Q: The target is a polyketide cyclase from unclassified Candidatus Omnitrophota.

Target sequence: MSNHYHFVTRWRMEGEAAVVYDLLTDPLHYERWWRGPMLKVQELKAPDERGLNQTVCFQMKGGRLPYSLKWESRCIELNKPYYFVSEVNGDFFGKGAWTFKQDGPWVDITFDWDVRVQKPAIRYFSFLLRLFFVANHNWVMRTWQESLHRELIKISRTGS

Starting minibinder: NAFEDWRPDLTAKFKNNPEARRRFLAKVKADLRPVSREVRRARRRLRRSGSPADADDLETLLQIQEMLEKIIAFLEELEQ

Structure prediction before any mutation:
């Protein structure tokens, strides 16, 4: 409906797909490398033996939105290091999917964010408030890319 | 502060483009009215319920209202 958003973001950076996968699925270390808006990340359920059902709570303040967002993300499908897919619920409802493709020293990263916004106050608002939301998403994705890239450089220099 | 993150973009788009500024300002003012109405409704709901959900709704609406008011004030300042 009018509260539905579908973003596809593509990044390309030097690094290894498996390292990117591990960084994105390790909530314990997000604070170390994340440099975007204020983000609280809490693992609510550890992944099982196959990596499924890992459940993470995200709470984001700042960026281009005047209000905060909070949602849970549960891993429902994966094939490490090629992709993982999560269902999300809370202020978002839908799916997020990460895909990784190694191309020599480069990794191509795709994030598919296909969600409805379930925050009641937002449902009443016009084109301008939707514009704010889109701008915030783009800003968050840029900041995430920069943070990840910086962390990959750090890892390569230390051999970790 | 979300408005401060928007300030450079608003300046770049509207400082030297008065017609686009006027049109955008009109849209923001038009959106402020229903937001302000929803703030009043949310205050009434919270007074009746006292619930955390209604408090969250009011806080969200107040933050949106403040953002729109700041944008209006800034764009009107650029007119001068």

All structures and binding outcomes here are computed predictions, not measurements.

What comes of swapping the binder's Arg41 to Ala in helix 2 and Asp57 to Glu in helix 3?

A: The mutant scores about level with the starting design, which remains the current lead. Position 41 has no stable target contact either way. Asp57 grazes the target's Pro120, while the longer Glu rests against neighbouring Ala121, with no apparent net benefit.

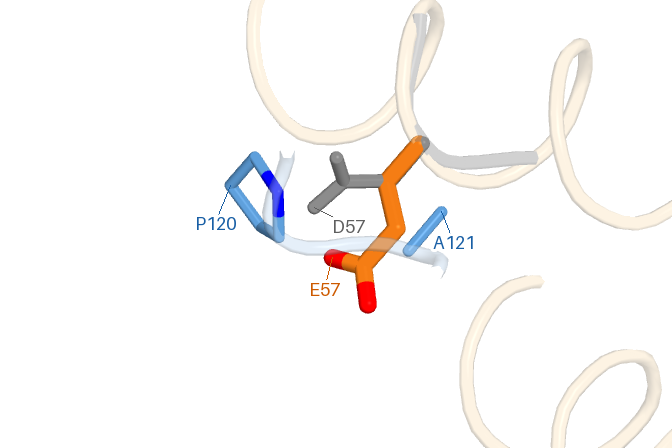
Asp57 to Glu, with the old side chain gray, the new one orange, and target Pro120 and Ala121 blue. In every panel, a dashed line is a polar contact in that particular model; the text goes by what most predictions agree on, which may be fewer bonds.

Q: What about Trp6 to Tyr, in helix 1?

A: It scores below the lead and is dropped. Trp6 hydrogen-bonds to the backbone of target Arg64 and lies against Arg64, Phe132 and Ala135. The mutant cannot be placed reliably, perhaps because Tyr's smaller ring cannot supply both that bond and that coverage.

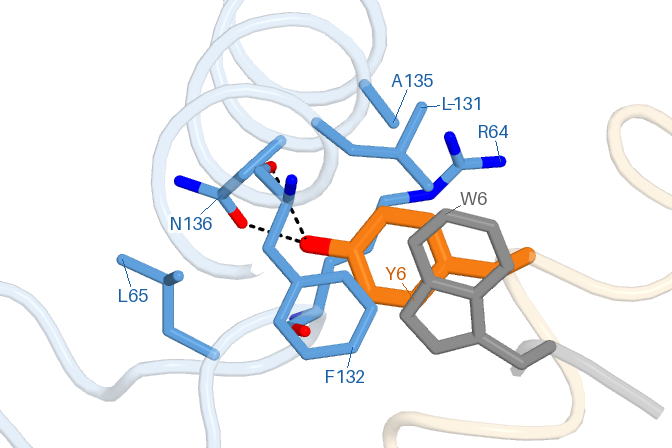
Trp6 to Tyr beside target Arg64, Phe132 and Ala135.

Q: And Asp5 to Gly, next door?

A: This scores above the starting design and becomes the current lead. Asp5 only brushes the target's Gly63 and Arg64, whereas Gly5 hydrogen-bonds to Arg64 through its backbone. Removing the side chain may allow a closer approach.

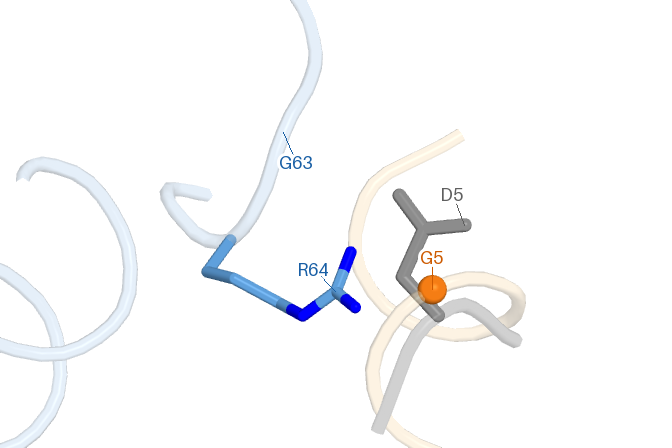
Asp5 to Gly near target Gly63 and Arg64.

Q: How do Val28 to Phe in helix 2 and Thr60 to Glu in helix 3 fare?

A: They score far below the lead and are discarded. Val28 lightly touches target Leu128, and Thr60 nestles against target Tyr67, Lys119 and Ala121. The mutant's placement is uncertain; either added bulk or the new charge could be responsible.

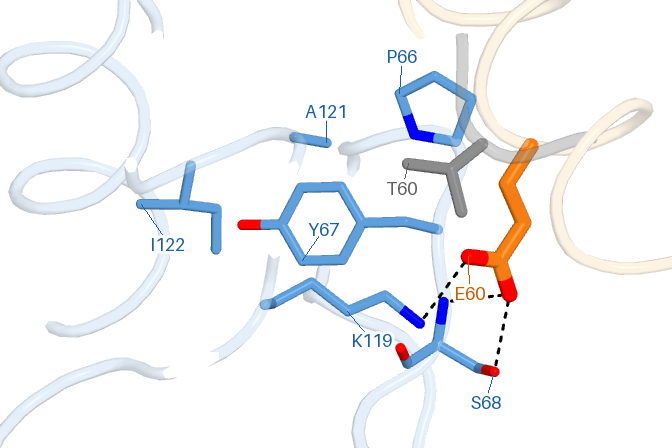
Thr60 to Glu among target Tyr67, Lys119 and Ala121.

Q: What about Asp9 to Asn in helix 1, with Asp57 to Asn and Gln63 to Tyr in helix 3?

A: The mutant scores far below the lead, which stands. Originally, Asp9 skims target Arg64, while Asp57 and Gln63 meet target Ala121 and Pro66, respectively. Two negative charges go and a large ring arrives, but without a dependable pose the cause is unclear.

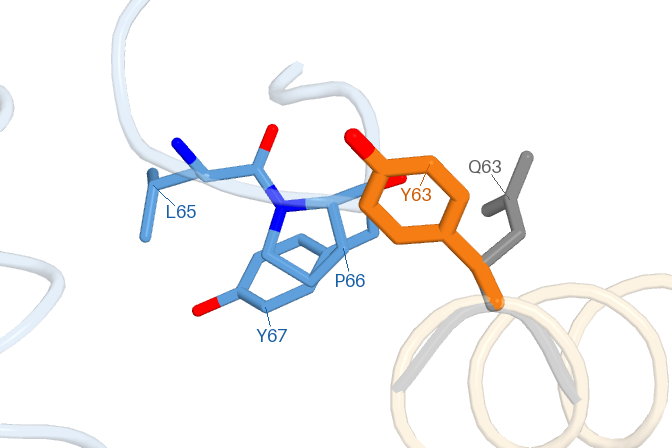
Gln63 to Tyr, overlaid on the earlier design's pose, near target Leu65, Pro66 and Tyr67.

Q: What does Pro34 to Gly do in helix 2?

A: It scores about the same, so Pro stays. Both residues only graze the target's Phe125, which may be why trading a rigid residue for a flexible one matters little.

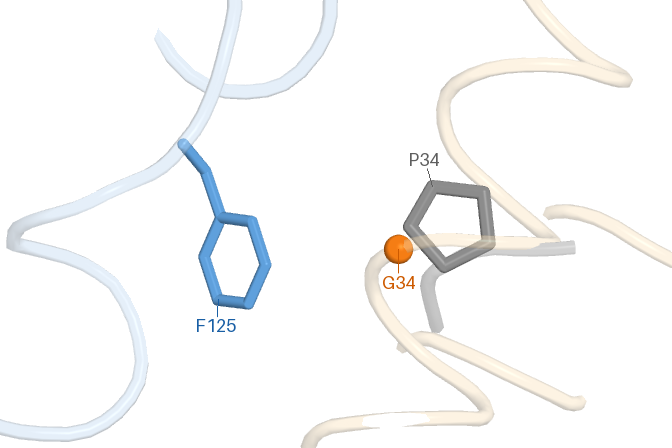
Pro34 to Gly beside target Phe125.

Q: And Pro34 to Asp, with Asp56 to Glu and Leu61 to Val in helix 3?

A: That combination scores far below the lead and is dropped. Pro34 and Asp56 make glancing contacts with target Phe125 and Lys119, and Leu61 sits against target Ala121. The shorter Val might lose that fit, but the mutant has no trustworthy pose and no swap can be singled out.

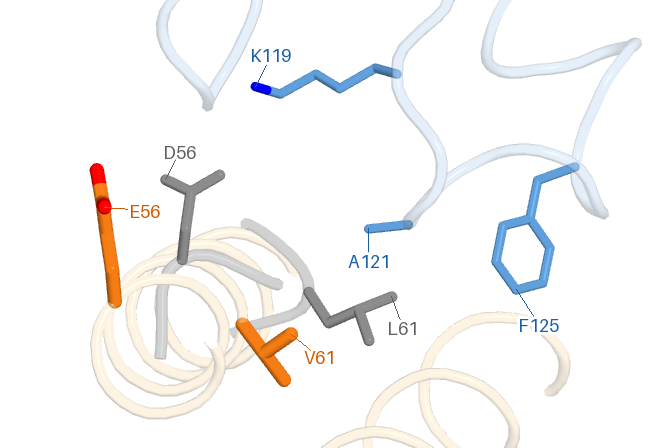
Leu61 to Val and Asp56 to Glu, overlaid on the earlier pose, with target Lys119, Ala121 and Phe125.

Q: What happens with Trp6 to Leu, plus Asp31 to Glu and Val35 to Tyr in helix 2?

A: The lead stays, as this mutant scores far below it. In the lead, Asp31 meets target Leu128 and Val35 meets target Phe125; the new contacts are unresolved. Leu lacks the ring NH that Trp6 can offer target Arg64's backbone, one plausible cause among three changes.

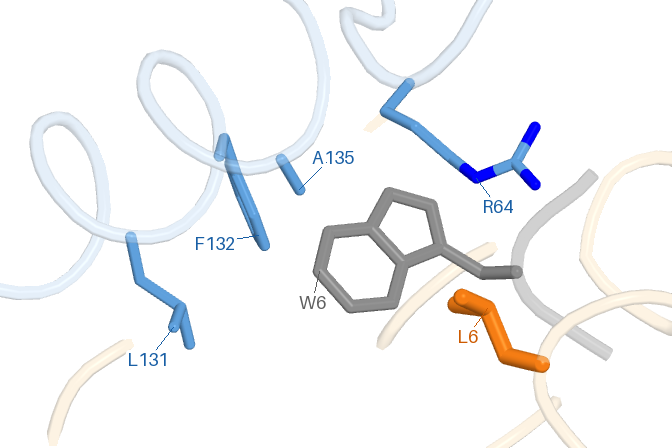
Trp6 to Leu, overlaid on the earlier pose, with target Arg64, Phe132 and Ala135.

Q: How about Lys27 to Ala, in helix 2?

A: It scores below the lead, so Lys is kept. Lys27 lies against the target's Phe127, while Ala makes no lasting contact. Lysine's long hydrocarbon stem probably covers nonpolar surface that a methyl group cannot reach.

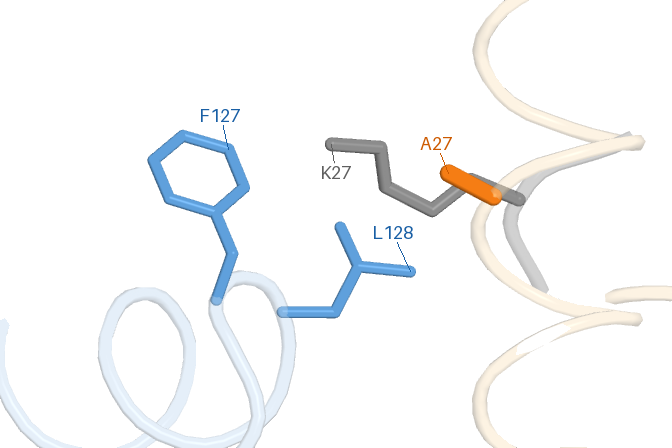
Lys27 to Ala near target Phe127 and Leu128.

Q: And Met67 to Phe, in helix 3?

A: Scoring above the current lead, this mutant replaces it. Like Met, Phe67 contacts the target's Pro66 and Phe132, and its flat ring may fit those two rings better. The gain comes even though the binder's Lys27 loses contact with target Phe127, and its Leu68 with target Phe132.

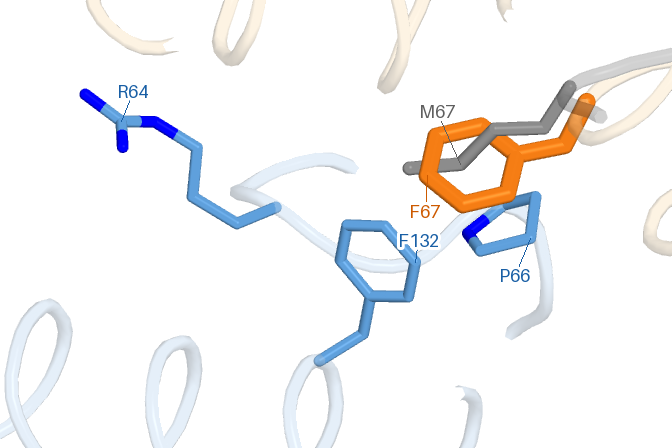
Met67 to Phe with target Arg64, Pro66 and Phe132.

Q: What does Gly5 to Glu do?

A: It scores roughly level, and Gly stays. The backbone hydrogen bond to target Arg64 gives way to faint contacts with target Gly63 and Arg64. That bond therefore seems dispensable here, and may not explain glycine's earlier gain.

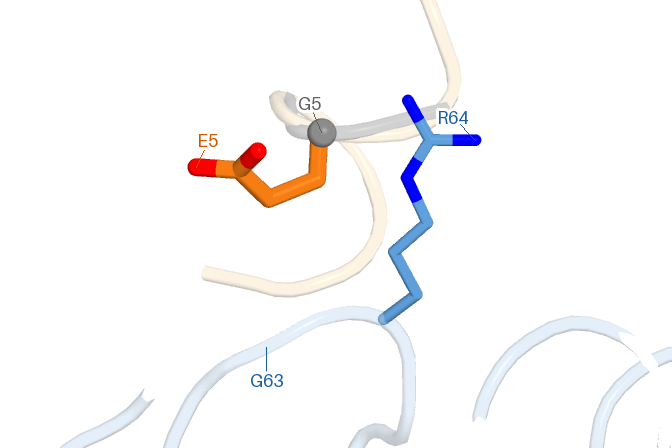
Gly5 to Glu near target Gly63 and Arg64.

Q: What about Trp6 to Glu, Asp56 to Trp and Phe67 to Trp together?

A: They score far below the lead and are not kept. Asp56 has no stable contact at this point, but Trp6 and Phe67 both press against target Phe132. Losing one ring and enlarging the other could disrupt that cluster, although the mutant's arrangement is uncertain.

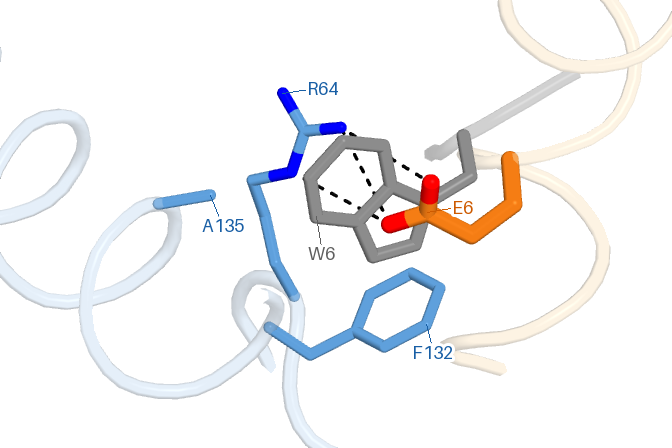
Trp6 to Glu beside target Arg64, Phe132 and Ala135.

Q: And Leu61 to Phe with Phe67 to Gln?

A: This pair also scores far below the lead and is set aside. No reliable pose emerges. Phe might crowd the spot where Leu61 meets target Ala121, or polar Gln might poorly replace a ring against target Pro66 and Phe132.

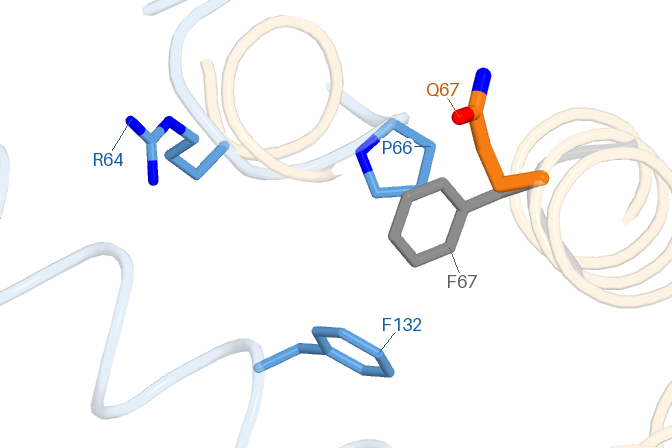
Phe67 to Gln, overlaid on the earlier pose, with target Pro66 and Phe132.

Q: How does Asp57 to Asn fare with Gln63 to Gly?

A: It scores on a par with the lead, which is unchanged. Asn keeps Asp57's hydrogen bond to the backbone of target Ala121, a bond that needs no charge, but loses the snug fit there. Gly63 only skims target Pro66, where Gln rested, and binder Thr60 loses touch with target Lys119.

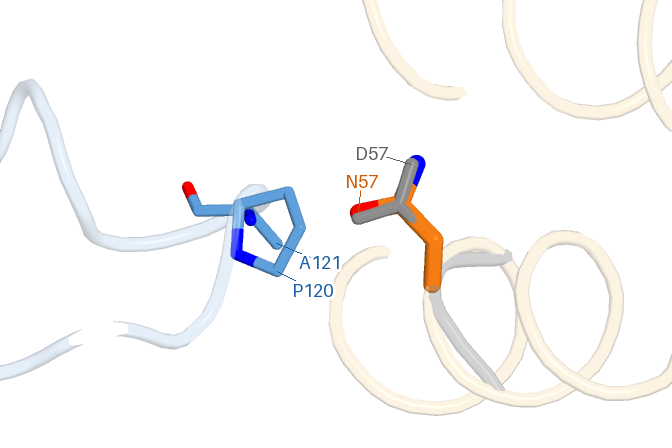
Asp57 to Asn near target Pro120 and Ala121.

Q: What about Thr60 to Ile alone?

A: It scores far below the lead, so Thr remains. Thr60 fits against the target's Tyr67, Lys119 and Ala121, and the mutant cannot be positioned with confidence. Ile and the earlier Glu are both larger than Thr, suggesting that space is tight.

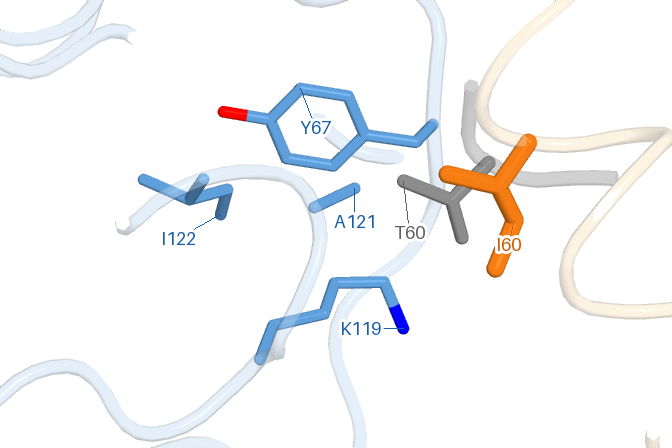
Thr60 to Ile among target Tyr67, Lys119 and Ala121.

Q: And Gly5 to Ala?

A: Mutant and lead score about alike, and Gly is retained. Like Glu, Ala loses the backbone hydrogen bond and just brushes target Gly63 and Arg64. The starting Asp did much the same, so contacts do not explain its poorer showing.

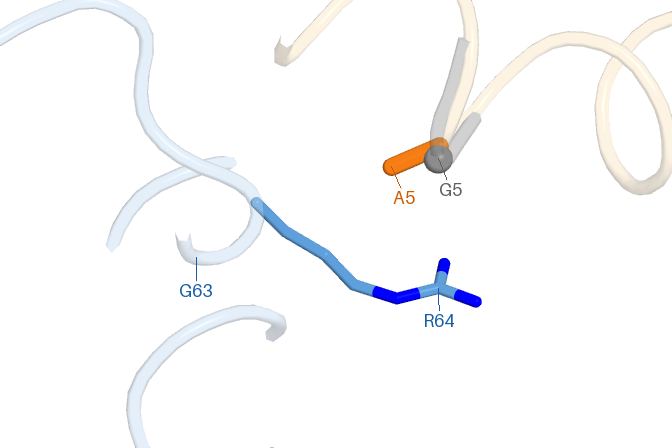
Gly5 to Ala near target Gly63 and Arg64.

Q: What comes of Val28 to Ala with Gln63 to Gly?

A: The mutant scores above the lead, and both swaps carry forward. Contacts loosen between position 28 and target Leu128, and between position 63 and target Pro66; binder Asp31 also stops resting on Leu128. Meanwhile, the binder's Ala2 gains contact with target Arg64, and its Phe24 with target Phe132. Smaller side chains may let the helices settle differently, though neither swap appears alone.

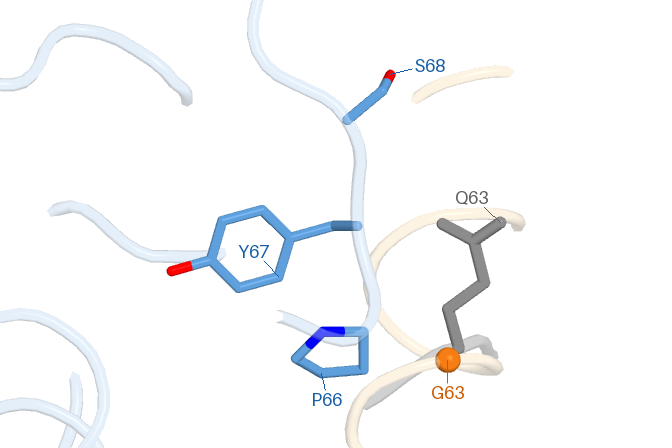
Gln63 to Gly near target Pro66, Tyr67 and Ser68.

Q: How about Val35 to Thr and Glu38 to Arg in helix 2, with Glu66 to Asp in helix 3?

A: Together they score above the current lead and take its place. Positions 35 and 66 have no persistent target contact before or after. Neither does Glu38, but the long Arg reaches target Ala121, lying against it and hydrogen-bonding to its backbone. That is a plausible source of the gain, but the swaps are not separated.

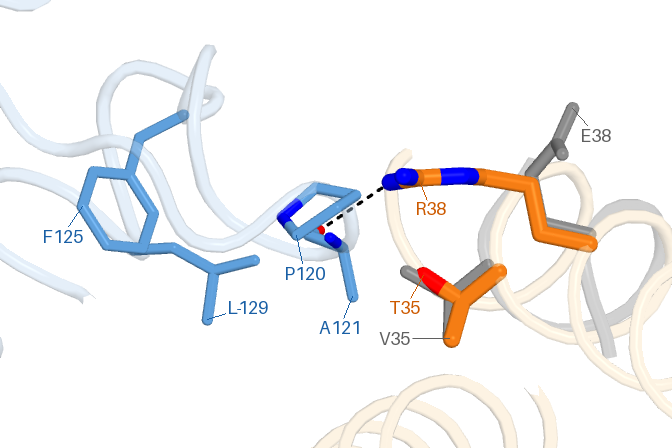
Glu38 to Arg and Val35 to Thr with target Pro120, Ala121 and Phe125.

Q: And Lys27 to Ile?

A: It scores about even with the lead, so Lys stays. In this lead, Lys27 again touches target Phe127, while Ile leans on target Leu128. Given the earlier Ala result, some nonpolar reach toward either residue may be what counts.

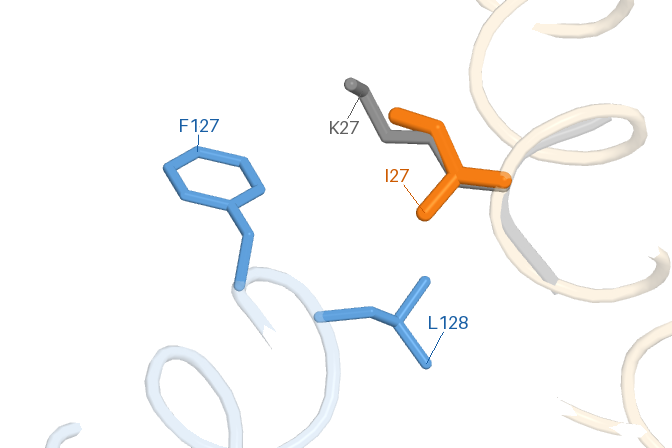
Lys27 to Ile near target Phe127 and Leu128.

Q: Which design is best overall?

A: The one carrying Asp5 to Gly, Val28 to Ala, Val35 to Thr, Glu38 to Arg, Gln63 to Gly, Glu66 to Asp and Met67 to Phe. It scores far above the start, with a confidently predicted interface.

Final sequence: NAFEGWRPDLTAKFKNNPEARRRFLAKAKADLRPTSRRVRRARRRLRRSGSPADADDLETLLGIQDFLEKIIAFLEELEQ

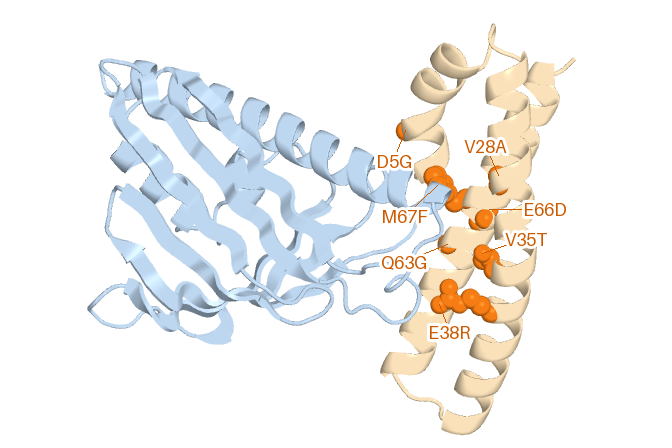
The final complex, with the target pale blue, the binder pale orange and side chains that differ from the start as orange spheres.

Q: What does this target want from a binder?

A: The predictions favor a nonpolar, largely aromatic cluster around the target's Phe132, built from the binder's Trp6, Phe24, Phe67 and Ile71. Trp is preferred at position 6, where it also bonds to target Arg64's backbone, and Phe is preferred over Met at 67.

At the target's Lys119 to Ala121 loop, they favor a compact Thr60 with Leu61 alongside. Binder Arg38 and either Asp or Asn at 57 supply hydrogen bonds to the loop's backbone. Lys or Ile suits position 27, Gly, Ala or Glu suits position 5, and small residues at 28 and 63 are favored as a pair.

The clearest swaps to avoid are Trp6 to Tyr, Lys27 to Ala and especially Thr60 to Ile. Bulk at 28, replacements for Leu61, and Gln or Trp at 67 are also suspect, though they appear only alongside other swaps.